The binder covered a surface made of a strand, the end of a neighbouring helix and loops bearing several aspartates. That surface belongs to a DUF4333 domain-containing protein from Agromyces sp. Root81.

Target sequence: MLGCTLGLFGCASGQSVPTATGAAVAAVVADTVELQVDIRPSVDCGDERVGITDGTVVDCTVTDPTDELSYDARVRIINPDGGDRYSVSLDVANDPKH

Starting minibinder, 83 residues: SNELDYLVVFVKLKDKKVPLLFIAPKEKPKIKIDKENNRLIVFENGLAVSIPREEIESVKFMAATKKLAKEIEKEWLELVKAA

The two are predicted to dock like this:
Amino acid sequence: MLGCTLGLFGCASGQSVPTATGAAVAAVVADTVELQVDIRPSVDCGDERVGITDGTVVDCTVTDPTDELSYDARVRIINPDGGDRYSVSLDVANDPKH
Amino acid sequence: SNELDYLVVFVKLKDKKVPLLFIAPKEKPKIKIDKENNRLIVFENGLAVSIPREEIESVKFMAATKKLAKEIEKEWLELVKAA
């Protein structure tokens, strides 16, 4: 249990913000696209951890498996509820990168 | 409520200030890419809306509660009126 035992200031405001890995974000993006388009893309959101806070942006690349074209996708965390739940917005450019 | 039962889709067009807006329960709408004709097809409420892909800048997807979806639609309608 973090900090409770010592009693120094177990109620200190230094608690970490929940974080998500790039892999976790990539899975959410792939699920979102698959649900709407019936095609599961390959998604690369890097490997940095990001805070689950309102307005956090994660830049990802989405690759269509049928033609191997890649698209810029901007993921924004919105409406975190203070626990482990949050909403996302996913903005996918229509013009392929490269 | 904390239920994310709706999907909000914005289709931003290259030459328009106000995007197209589609709102439906998240199991719907369905989006189909028509590569042969270069169109994006959005199914909403049993209707298909076909959009030329060359006119599209980006497509934005957002899971939302019913309350948030209503707020988004209200803001969008004000943008439409202002255009």

All structures and binding changes described here were computed, and none was measured in the lab. Target residues are labelled as such, and all others belong to the binder.

At the start, Glu57, Val59 and Phe61 in the binder's sixth strand formed backbone hydrogen bonds with target Asn94, Val92 and Leu90. Ile31 in the third strand did the same with target Gln36 on the helix. Lys14, Lys30 and Lys35 formed salt bridges to the target's loops.

## Step 1: Ile31Val + Val59Ile

With Ile31Val + Val59Ile, predicted affinity fell. Val31 still bonded to the backbone of target Gln36 and lay against target Val37, while Ile59 stayed paired with target Val92. Elsewhere, Met62 lost touch with target Ile78, but these contacts do not clearly explain the decline.

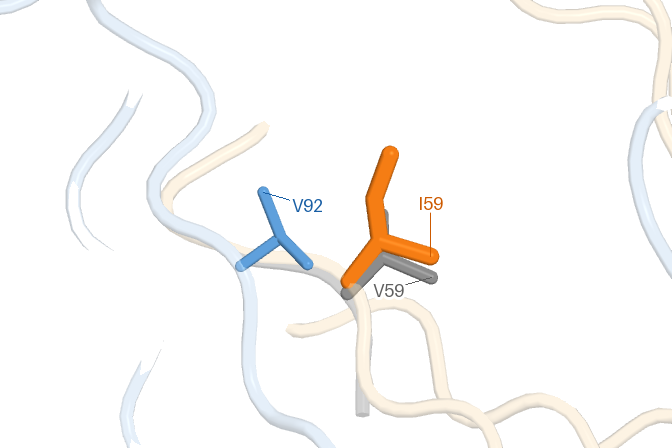
Val59Ile beside target Val92, with the old side chain gray, the new one orange and the target blue. These views use one predicted model apiece and draw its polar contacts as dashes; a bond that most other predictions lack is treated as absent in the text.

## Step 2: Ile56Tyr

Ile56Tyr was expected to reduce affinity sharply. Ile56, in the loop before the sixth strand, had rested against target Asn94, and the variant could not be placed reliably. The rigid aromatic ring may have fitted this junction poorly.

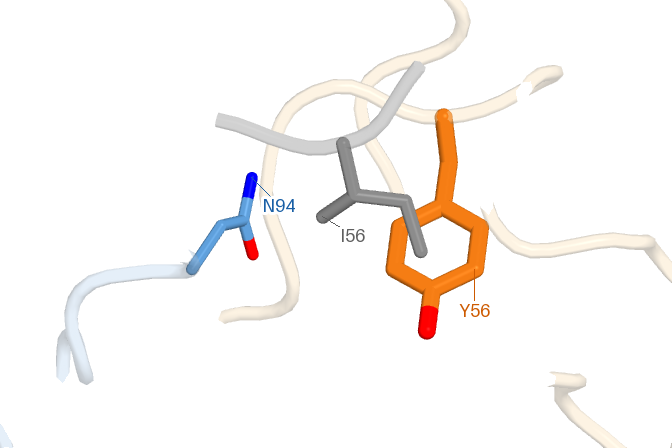
Ile56Tyr beside target Asn94.

## Step 3: Arg53Gly

Computed binding went far down with Arg53Gly. The loop arginine had hydrogen-bonded to target Asn94 through both side chain and backbone, and glycine kept only the backbone bond. Lys14 also lost its salt bridge to target Asp95, and Ile33 left target Val37. Although Lys26 and Phe61 gained packing on the target helix, removing the long side chain probably loosened the hold around target Asn94.

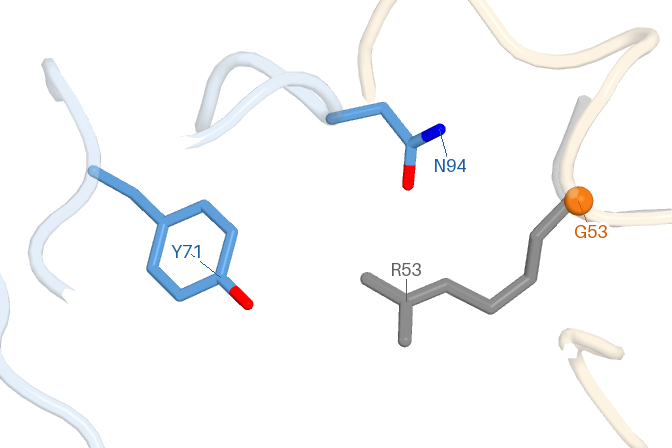
Arg53Gly with target Tyr71 and Asn94.

## Step 4: Leu4Gln + Ile56Thr + Glu57Asn

Leu4Gln + Ile56Thr + Glu57Asn was predicted to be strongly deleterious. Leu4, in a loop, had only grazed target Ser87, while Ile56 and Glu57 both met target Asn94. No dependable binding mode remained. Two hydrophobic side chains became polar and a charge vanished at once, so the cause could not be separated out.

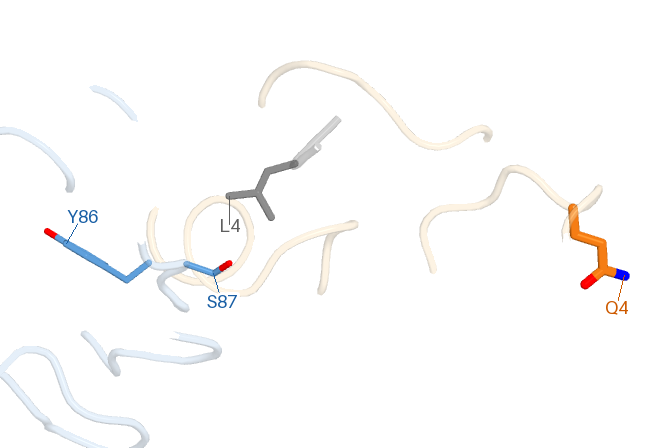
Leu4Gln laid onto the earlier pose, with target Tyr86 and Ser87.

## Step 5: Arg53Leu + Phe61Leu

Arg53Leu + Phe61Leu was expected to hurt. Arg53 had bonded to target Asn94, and the Phe61 ring had lain against target Gln36 and Leu90, linking helix and strand. The binder now sat differently, with neither leucine in lasting contact. Losing either the hydrogen-bond donor or the broad ring could have caused the shift.

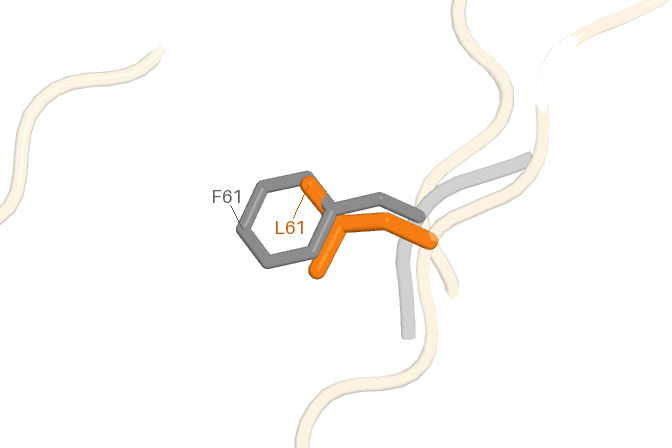
Phe61Leu, with the old binder laid onto the new pose and no target residue near enough to draw.

## Step 6: Arg53Asn

Predicted affinity fell steeply with Arg53Asn. Whereas arginine had bonded to target Asn94, this variant had no well-defined position on the target. Asparagine can also donate hydrogen bonds, so arginine's reach or charge probably mattered beyond polarity alone.

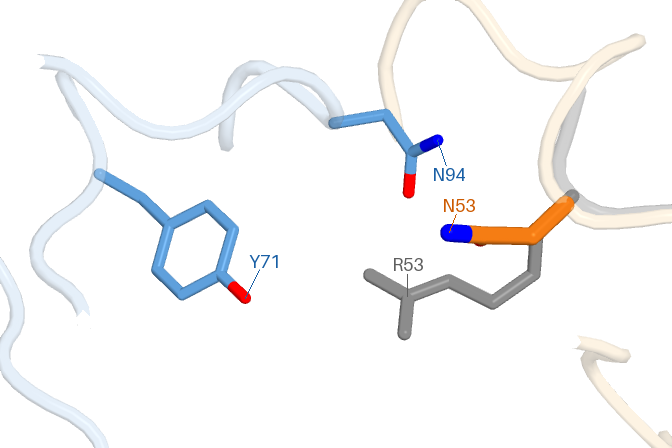
Arg53Asn with target Tyr71 and Asn94.

## Step 7: Val59Ile + Ala63Pro

With Val59Ile + Ala63Pro, predicted affinity rose, making this the best design so far. Ala63 in the sixth strand had only brushed target Ser87 and Val88, whereas proline nestled against target Ile78, Val88 and Ser89. Ile59 kept the pairing with target Val92. Leu4 reached target Asn79 and Lys30 bonded to the backbone of target Leu35, while Met62 left target Ile78. The proline ring plausibly filled space that alanine had left open, but neither edit was tried alone.

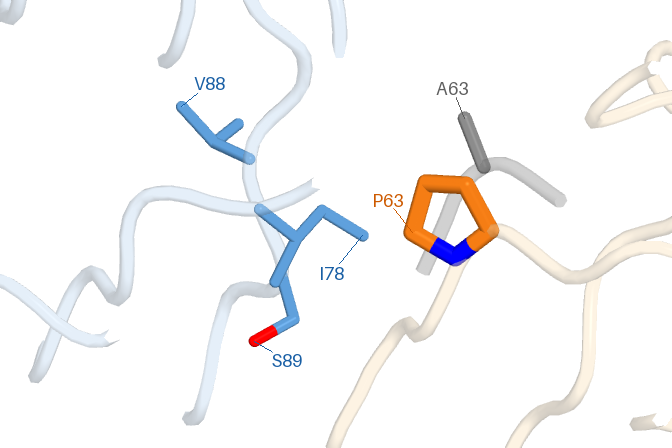
Ala63Pro with target Ile78, Val88 and Ser89.

## Step 8: Ile31Val + Arg53Met

Ile31Val + Arg53Met sent computed binding well below that of the step 7 design. Ile31 had held target Gln36 and Val37, and Arg53 target Asn94, but the variant's placement was uncertain. Methionine is long but lacks arginine's charge and donors, which may have contributed.

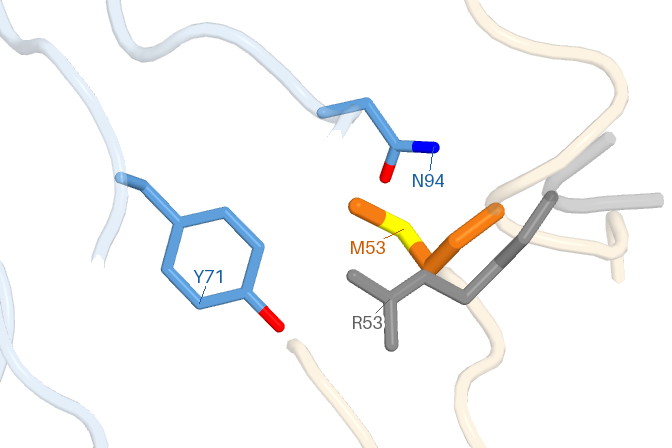
Arg53Met laid onto the earlier pose, with target Tyr71 and Asn94.

## Step 9: Ile31Val + Arg53Met + Lys60Thr

Ile31Val + Arg53Met + Lys60Thr was expected to hurt badly. Thr60 hydrogen-bonded to target Asp91, against which lysine had simply rested. However, Val31 lost the backbone bond to target Gln36, Met53 kept only the backbone bond to target Asn94, and Lys30 released target Leu35 and Asp38. Adding threonine to the step 8 edits thus restored a defined pose without making up the predicted loss.

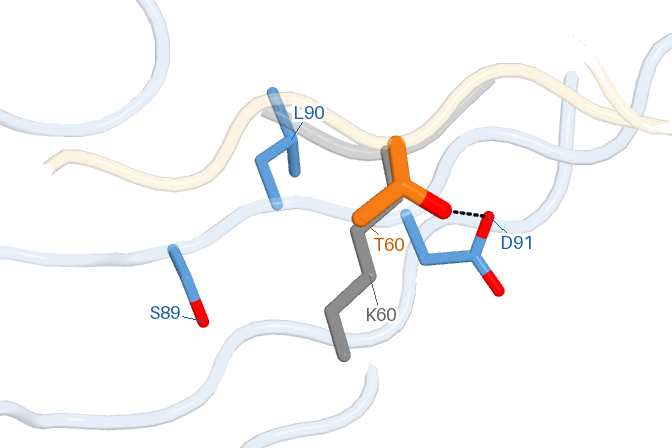
Lys60Thr with target Ser89, Leu90 and Asp91.

## Step 10: Arg53Gln + Ile56Val + Phe61Glu

Arg53Gln + Ile56Val + Phe61Glu was predicted to be deleterious. The binder adopted another pose, in which these positions no longer held target Asn94, Gln36 or Leu90. A carboxylate is probably a poor substitute for a ring lying against leucine, though the two loop edits could also have been responsible.

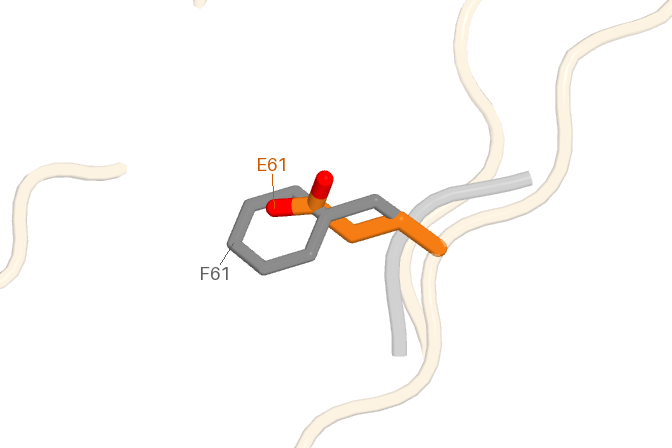
Phe61Glu, with the old binder laid onto the new pose and no target residue near enough to draw.

## Step 11: Leu7Lys + Glu27Lys + Glu57Asp

Computed binding went down with Leu7Lys + Glu27Lys + Glu57Asp. Leu7 in the first strand had leaned on target Gln36, but lysine only skimmed it and target Leu35. Loop position 27 stayed out of steady contact, and Asp57 kept the backbone bond to target Asn94. Leu4 lost target Asn79, and Pro63 lost target Val88 and Ser89, suggesting looser packing. Neither new lysine found a salt bridge on this acidic target.

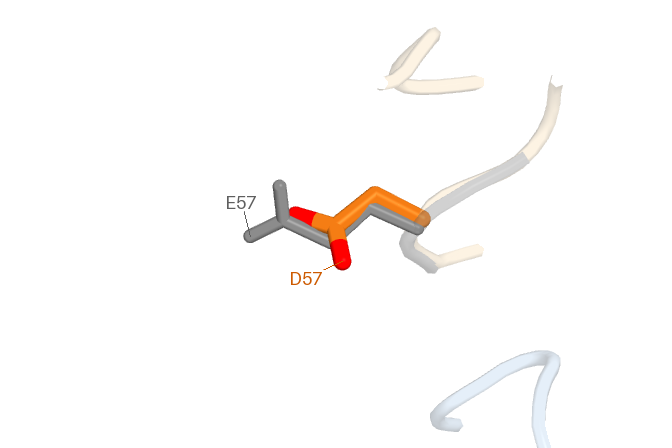
Glu57Asp, with no target residue near enough to draw.

## Step 12: Lys35Asn + Ser58Asp + Pro63Leu

Lys35Asn + Ser58Asp + Pro63Leu was expected to reduce affinity greatly, and no reliable complex emerged. Lys35 had formed salt bridges with target Asp64 and Asp67 and a hydrogen bond with target Thr66. Ser58 had bonded to target Asp91, which an aspartate would probably repel. Pro63 had fitted against target Ile78, Val88 and Ser89, so each edit put a contact at risk.

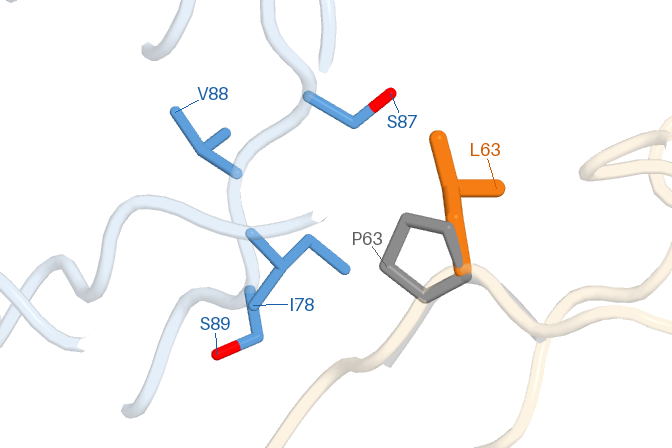
Pro63Leu laid onto the earlier pose, with target Ile78, Ser87, Val88 and Ser89.

## Step 13: Leu7Asn + Val9Thr + Lys60Thr

Leu7Asn + Val9Thr + Lys60Thr was predicted to be beneficial and gave the best design so far. Asn7 stayed against target Gln36 and added a hydrogen bond to it, while Thr9, further along the first strand, made no lasting contact. Thr60 bonded to target Asp91, and Phe61 extended its packing to target Val37 and Val92. Lys30 released target Leu35 and Asp38, so those contacts appeared dispensable. Short polar side chains may suit these polar partners, although the gain belonged to the edits as a group.

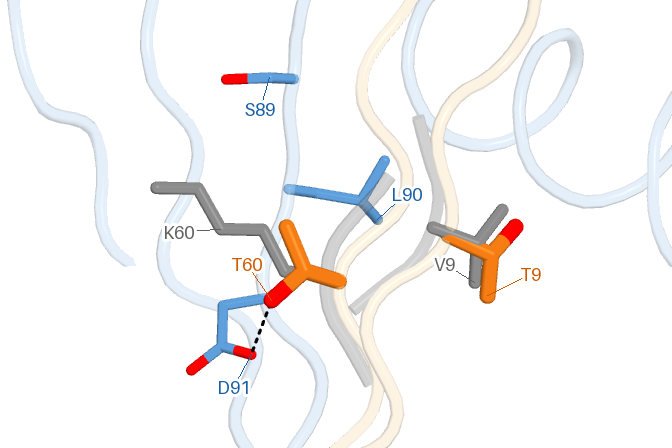
Lys60Thr and Val9Thr with target Ser89, Leu90 and Asp91.

## Step 14: Lys14Pro + Ile59Leu

With Lys14Pro + Ile59Leu, predicted affinity fell far below that of the step 13 design. The binder's position became uncertain. Proline cannot replace the salt bridge from loop residue Lys14 to target Asp95. Leucine favors strands less than isoleucine does and may have unsettled the pairing with target Val92.

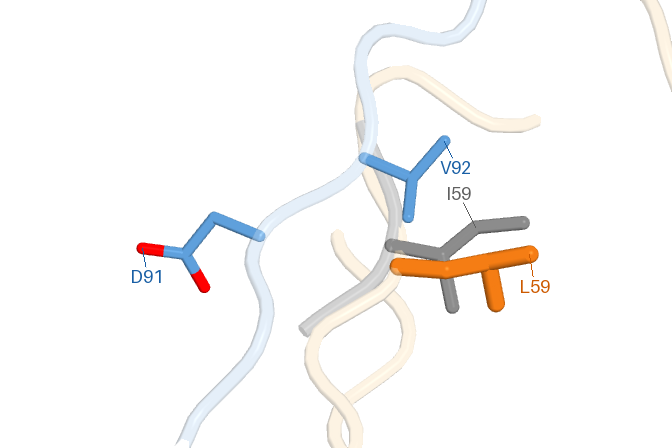
Ile59Leu with target Asp91 and Val92.

## Step 15: Met62Val

Met62Val was predicted to be roughly neutral and was not kept. Valine lay against target Ser89 as methionine had, suggesting that this strand position did not need a long side chain. Thr60 gained packing with target Asp91, while Phe61 lost target Val37 and Val92.

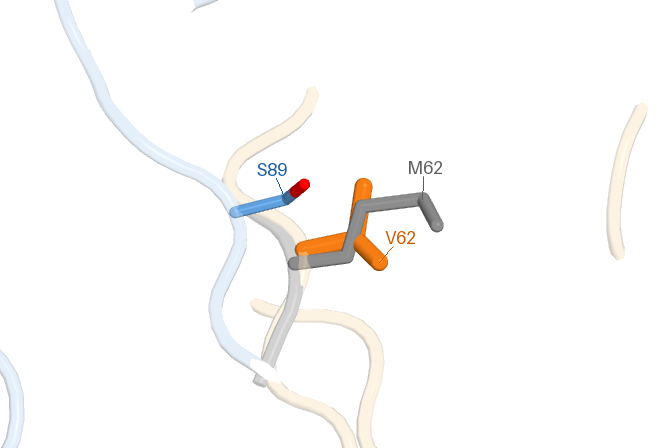
Met62Val beside target Ser89.

## Step 16: Lys14Tyr + Arg53Tyr + Thr60Tyr

Computed binding went down sharply with Lys14Tyr + Arg53Tyr + Thr60Tyr. The old residues had made polar contacts with target Asp95, Asn94 and Asp91, respectively, and the variant had no trustworthy pose. Lost positive charge and added bulk were both plausible causes.

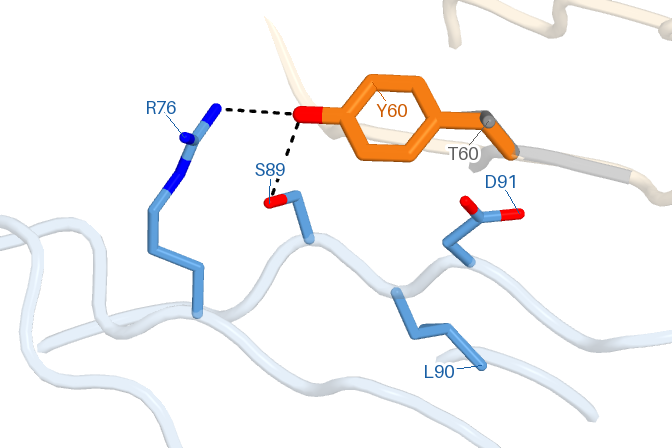
Thr60Tyr with target Arg76, Ser89, Leu90 and Asp91.

## Step 17: Pro29Leu

Pro29Leu was expected to enhance affinity and was carried forward. Proline in the third strand had made no lasting contact, and leucine only grazed target Gln36. Around it, Thr9 took over from Asn7 in hydrogen-bonding to target Gln36, and Lys30 regained its bond to target Leu35 and salt bridge to target Asp38. The effect was probably indirect, with the strand settling differently once freed from proline's ring.

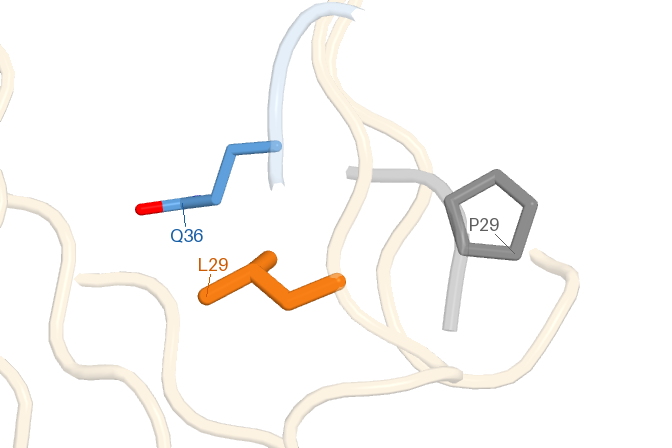
Pro29Leu beside target Gln36, with the old binder laid onto the new pose.

## The resulting design

The step 17 design was the best overall, carrying Leu7Asn + Val9Thr + Pro29Leu + Val59Ile + Lys60Thr + Ala63Pro. Its predicted affinity was far above the starting design's, and its interface was modelled with confidence.

Final sequence: SNELDYNVTFVKLKDKKVPLLFIAPKEKLKIKIDKENNRLIVFENGLAVSIPREEIESITFMPATKKLAKEIEKEWLELVKAA

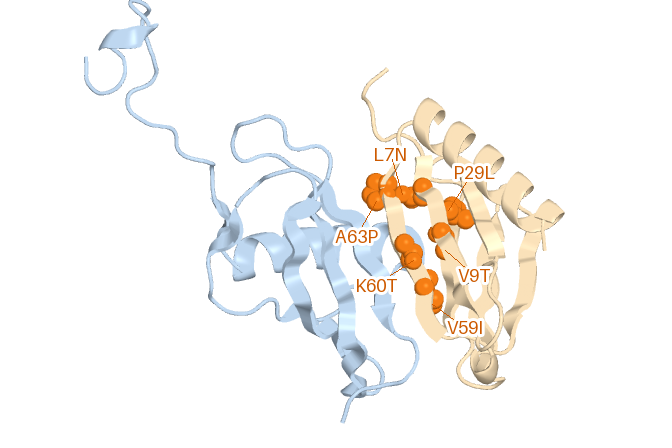
The whole final complex, with the target pale blue, the binder pale orange and side chains that differ from the start as orange spheres.

## What this target wants

The predictions favored a strand paired through positions 57, 59 and 61 with target Asn94, Val92 and Leu90. They favored small hydroxyl side chains at 58 and 60 for target Asp91, phenylalanine at 61 between the target's helix and strand, and proline at 63 against target Ile78, though these preferences came from combined edits. Position 62 accepted methionine or valine.

At the helix, they favored a backbone bond from Ile31 to target Gln36, short polar residues at 7 and 9, and leucine over proline at 29. Lysines at 14, 30 and 35 matched the acidic loops.

The clearest preference was for arginine at 53, which finally bonded to target Tyr71 and Asn94, and every variant without it had lower predicted affinity. The predictions also argued against tyrosine at 56 and, less directly, against an acid at 58 or removing Phe61, Lys14 or Lys35.